User: A lone tyrosine, flanked by acidic and small residues, marks a site on a Streptomyces protein with a ketopantoate reductase C-terminal domain. I have a nanobody designed against it.

Target: MWHKWVFIATTTTITCIAQGTIGDVAAVSGGKGFADAVLAEAAAVSGAAGHPLPDAAYVALQATVTQEGSPFAPSMYRDVLDVRPTEVEHVLASLARAAKRLDLSAPLLNAAVVRLRVHNQRVANASRPG

Starting nanobody: QVQLVESGGGPVEAGGSLRLSCAASGRRIGDYTFAWFRQAPGKEREFLSVLRPGTGSASIADSVKGRFTMSRDPAKITVYLQMNGLKPEDTAVYYCAAGKPYEYSALYRPEKYDDWGQGTQVTVSS

Expert: That is the target's Tyr58, numbering each chain sequentially rather than by an antibody scheme. All structures and changes in binding here are computed, not measured. Each mutant is compared with the reference, the best design so far.

User: The binder's Asp31, in CDR1, rests on target Leu104 and Ser105 and hydrogen-bonds to the latter's backbone. What would you anticipate from D31Y?

Expert: A steep predicted decline. No reliable pose emerges, perhaps because the ring is too bulky to fit against this loop.

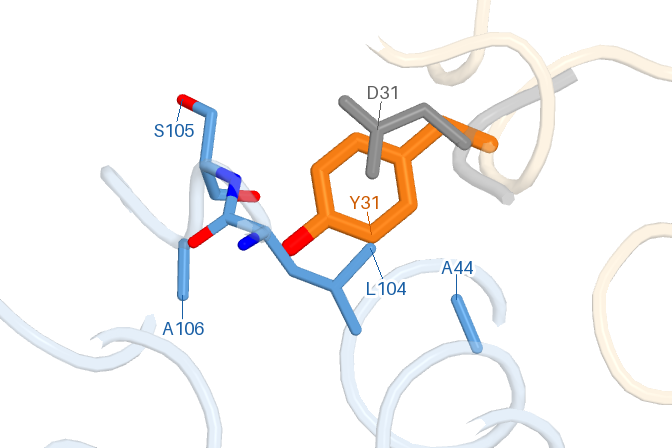
D31Y near target Leu104 and Ser105, with the old side chain gray, the new one orange and target residues blue. In every panel, a dashed line is a polar contact in that particular model; only those that persist from model to model count as bonds in the text.

User: In CDR3, Tyr102 lies against target Asp36 and Ala37. Should I expect Y102M to leave binding intact?

Expert: No, predicted binding is much worse, and the placement becomes uncertain. A flexible chain may be a poor substitute for a flat ring on this helix.

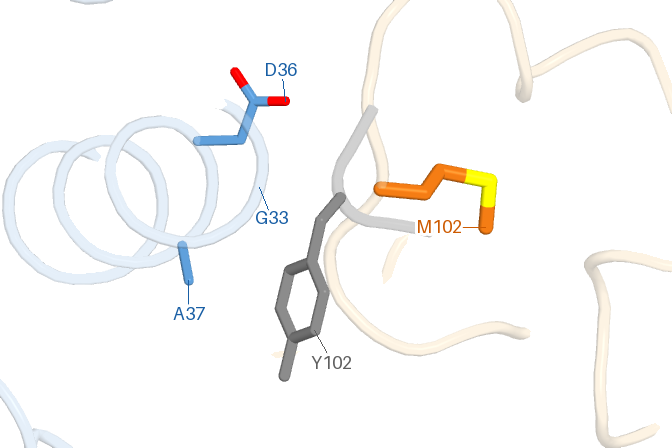
Y102M with target Gly33, Asp36 and Ala37.

User: CDR1's Arg28 leans on target Asp103 and Ser105. What's the effect of R28Q?

Expert: Positive, by prediction, so this becomes the reference. Gln28 keeps those contacts, adds target Leu104 and hydrogen-bonds through its backbone to Asp103. The binder's Arg27 also gains a salt bridge to Asp103, so removing an adjacent positive charge may let it settle there.

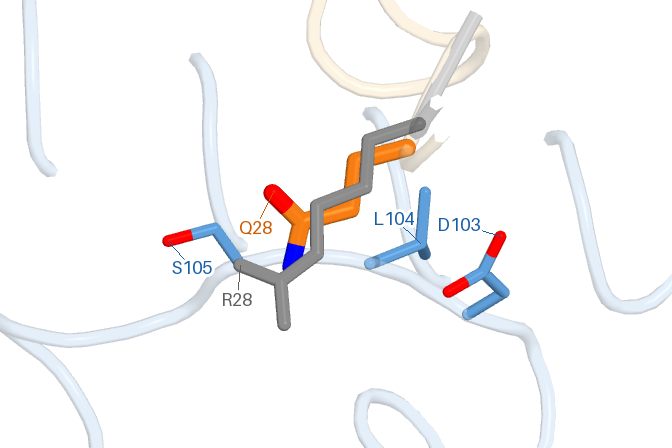
R28Q with target Asp103, Leu104 and Ser105.

User: Gln28 now sits on that loop, and CDR2's Gly54 makes a backbone hydrogen bond with target Leu53. Does Q28D+G54M push affinity up or down?

Expert: Far down in the model, with no dependable pose. Aspartate might repel target Asp103, or methionine might crowd the interface; this mutant cannot separate the two.

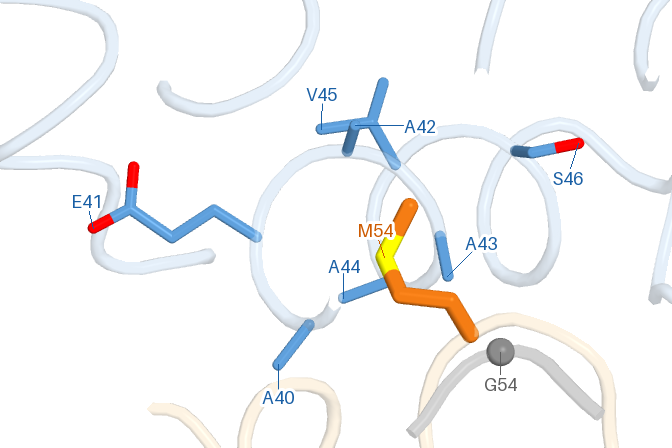
G54M, laid onto the reference pose, near target Ala40, Ala43 and Ala44.

User: What if I try G54N alone, at the glycine bonded to Leu53?

Expert: Expect a sharp decline, again without a convincing pose. The backbones may approach too closely to admit even a modest side chain.

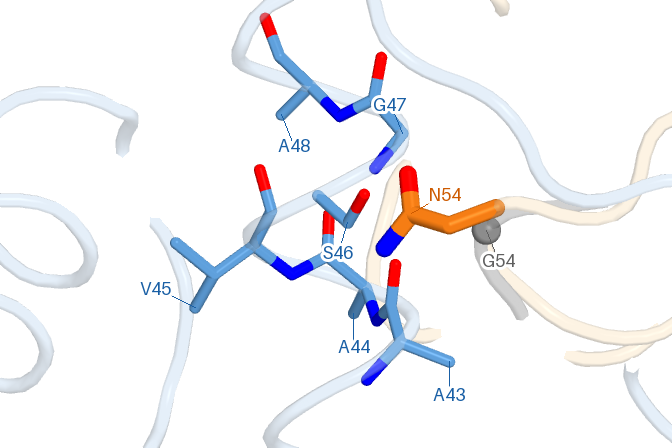
G54N, laid onto the reference pose, near target Ala43, Ala44 and Gly47.

User: The binder's Glu103, in CDR3, touches target Gly33. Would E103H change binding?

Expert: It is predicted to stay about the same, so the reference stands. Histidine only grazes target Asp36 and Gln62, apparently offering little in exchange.

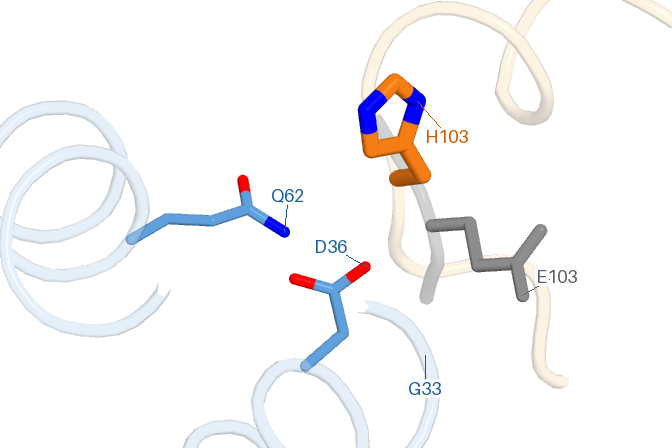
E103H with target Gly33, Asp36 and Gln62.

User: And the effect of E103R, replacing that same glutamate beside Gly33?

Expert: Positive in the prediction, and the swap is kept. Arg103 forms a salt bridge with target Asp36. Since mostly neutral histidine makes little difference, the gain probably comes from a long, positive side chain rather than simply from losing the acid.

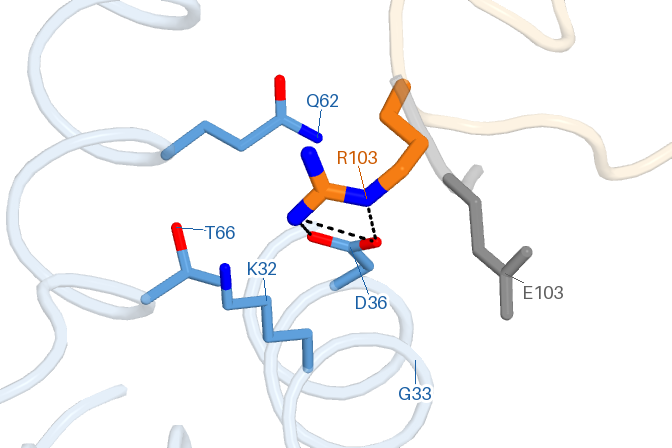
E103R with target Lys32, Gly33 and Asp36.

User: The binder's Arg27 pairs with target Asp103, and Gly54 with the Leu53 backbone. Which way does R27K+G54D move affinity?

Expert: Steeply down, as modelled, with no trustworthy pose. Lysine keeps the charge but cannot be judged here, since giving position 54 a side chain could explain the loss by itself.

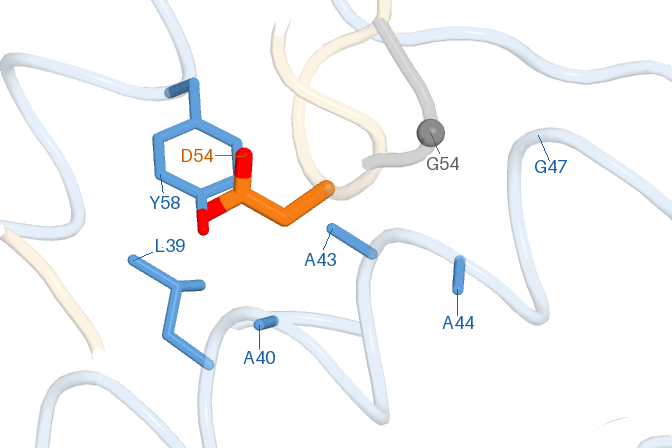
G54D, laid onto the reference pose, near target Ala43, Ala44 and Tyr58.

User: CDR2's Ser57 hydrogen-bonds to the backbone of target Asp55. Changing it along with the salt-bridging Arg27, what would you anticipate from R27S+S57T?

Expert: A large predicted decline. Thr57 keeps the hydrogen bond, while Ser27 hardly reaches target Asp103. The lost salt bridge is the likelier cause, though neither swap is isolated.

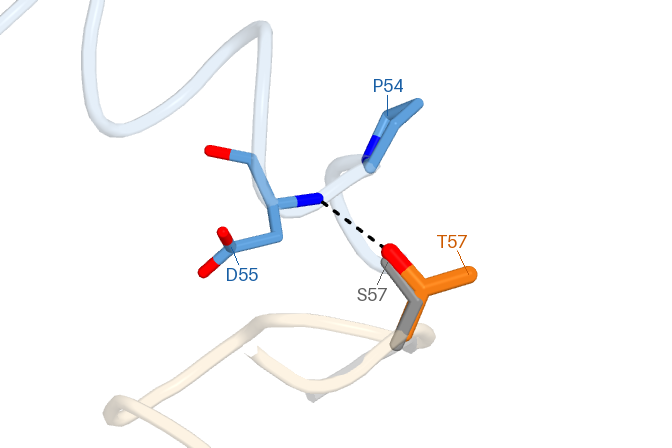
S57T with target Pro54 and Asp55.

User: Would S57Y alone, at that contact with Asp55, preserve binding?

Expert: No, the computed binding falls heavily and the pose is unresolved. Tyrosine's hydroxyl probably sits too far out to make the short-range bond available to serine or threonine.

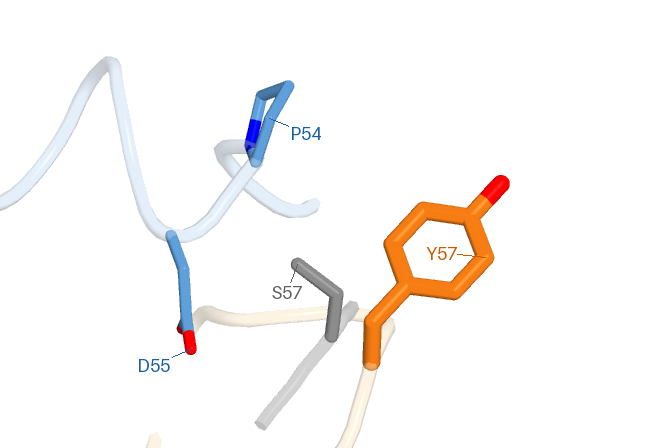
S57Y with target Pro54 and Asp55.

User: Back at Gly54 and its bond to target Leu53, what does G54F do?

Expert: The predicted effect is strongly negative, with no settled pose. An aromatic ring fares no better than asparagine, suggesting a limit of space or backbone shape rather than polarity.

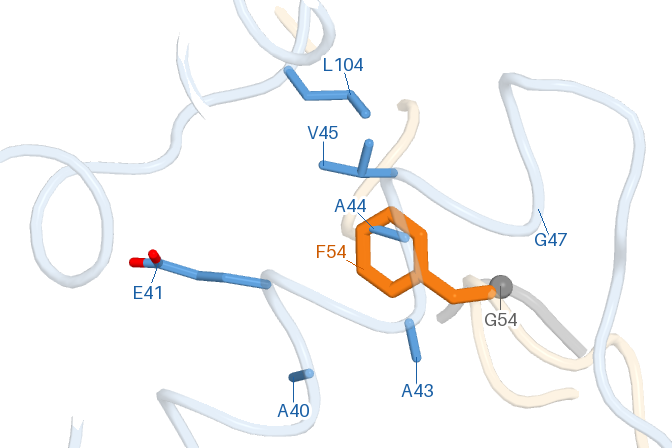
G54F, laid onto the reference pose, near target Ala40, Ala44 and Leu104.

User: In the current reference, Tyr102 covers target Asp36, Ala37 and Ala40, and its backbone bonds to Gln62. Is affinity higher or lower with Y102I?

Expert: Much lower, the model suggests, and it finds no reliable placement. As with methionine, hydrophobicity alone seems unable to replace tyrosine.

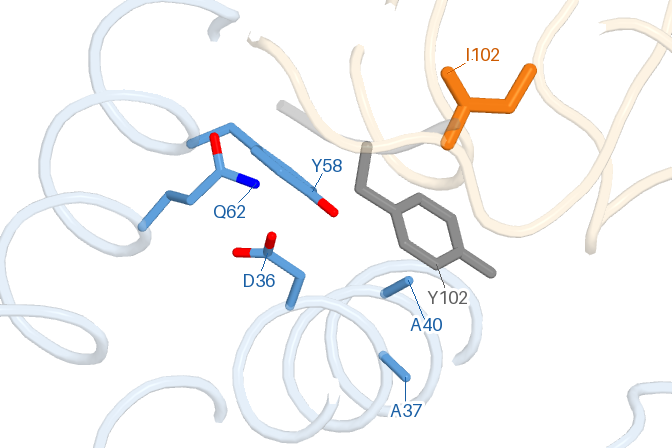
Y102I with target Asp36, Ala37, Ala40 and Gln62.

User: CDR2's Arg52 forms a salt bridge with target Asp55 and lies against Tyr58. What outcome would you expect for R52A?

Expert: A major predicted decline, without a credible pose. Alanine offers neither the charge nor the reach, so it presumably gives up both interactions.

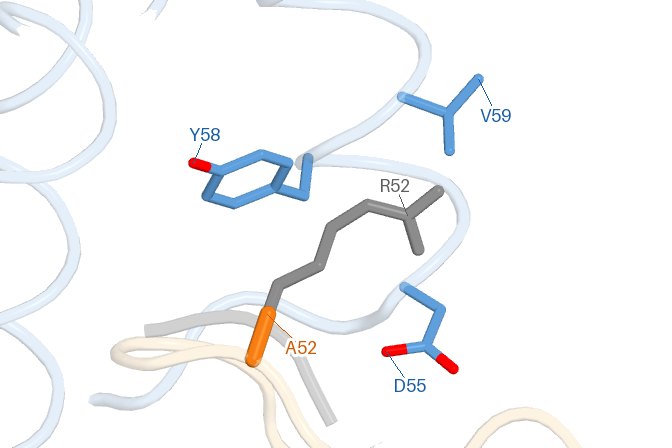
R52A with target Asp55, Tyr58 and Val59.

User: The binder's Gly30, in CDR1, just brushes target Ala44 and Leu104. Does G30R leave binding intact?

Expert: Predicted binding worsens greatly, and the pose is uncertain. Such faint contacts don't explain this, though arginine may lack room or distort the loop.

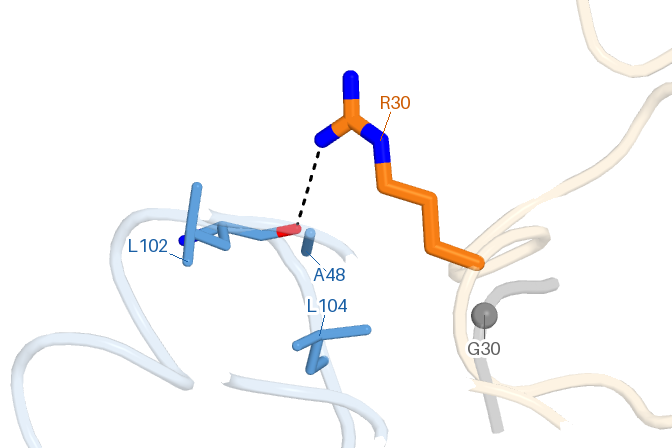
G30R with target Ala48, Leu102 and Leu104.

User: Returning to Tyr102, against target Asp36, Ala37, Ala40 and Gln62, what's the effect of Y102Q?

Expert: Strongly negative, as computed, with no clear pose. Polar and hydrophobic replacements all fare badly, pointing to tyrosine's ring, perhaps together with its hydroxyl.

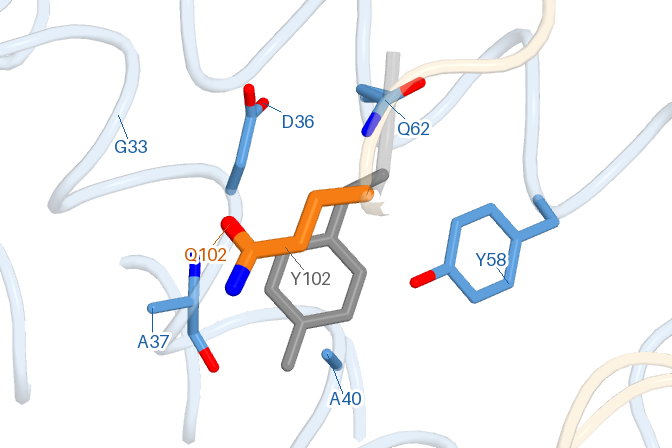
Y102Q with target Asp36, Ala37, Ala40 and Gln62.

User: Asp31 sits on target Leu104 and Ser105, and CDR2's Gly56 shares a backbone hydrogen bond with target Leu53. Does D31N+G56S push affinity up or down?

Expert: Up, by prediction, making this the reference. Asn31, close to aspartate in size, keeps the same contacts. Ser56 retains the backbone bond, adds a side-chain bond to the Leu53 backbone and touches target Pro52.

CDR3 shifts too. Tyr102 leaves target Asp36, Ala37 and Ala40 to lie on Gly33 and bond to the target's Gly30 backbone, while the binder's Tyr104 gains a backbone bond to Asp36. These contacts may help, but neither swap can be credited alone.

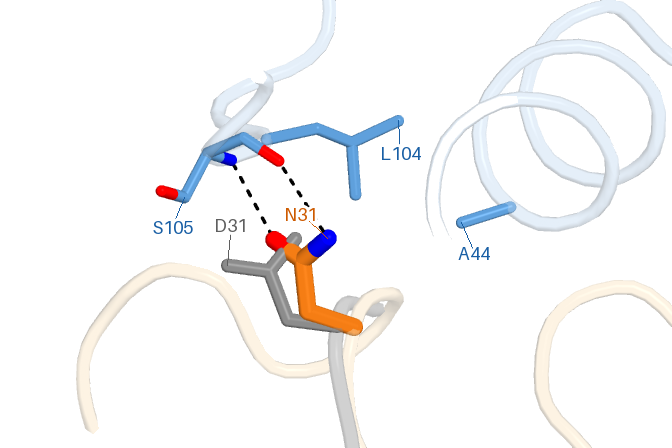
D31N with target Ala44, Leu104 and Ser105.

User: Which design comes out best overall?

Expert: The one carrying R28Q+D31N+G56S+E103R. It is predicted to bind far better than the start, with a confidently modelled interface.

Its sequence: QVQLVESGGGPVEAGGSLRLSCAASGRQIGNYTFAWFRQAPGKEREFLSVLRPGTSSASIADSVKGRFTMSRDPAKITVYLQMNGLKPEDTAVYYCAAGKPYRYSALYRPEKYDDWGQGTQVTVSS

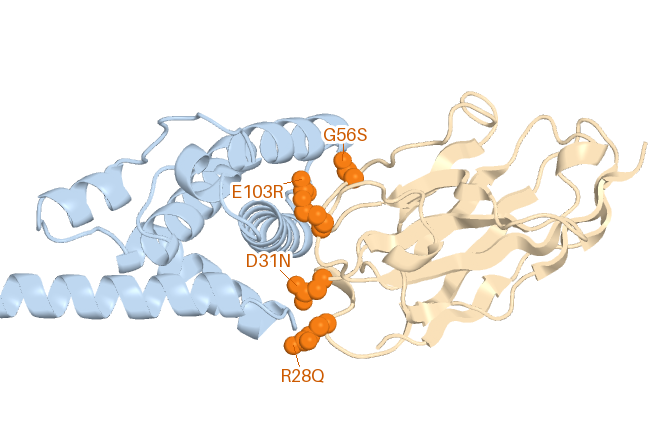
The final complex, target pale blue and binder pale orange, with side chains that differ from the start as orange spheres.

User: So what does this target want from a binder?

Expert: The predictions favor arginines facing its aspartates: binder Arg52 at Asp55, Arg103 at Asp36 and, less directly tested, Arg27 at Asp103.

In CDR1, they favor glutamine at 28 and a compact polar residue at 31, against the target's loop from Asp103 to Ser105. In CDR2, they favor Gly54 bonded to the target's Leu53 backbone, with small hydroxyl side chains at 56 and 57 reaching the same stretch, although Ser56 appears only alongside Asn31. In CDR3, they favor keeping Tyr102, with Tyr104 lying on target Asp36 and Ala40.

They argue against any side chain at binder position 54, bulk at 30, 31 or 57, trimming Arg52, and non-aromatic replacements for Tyr102.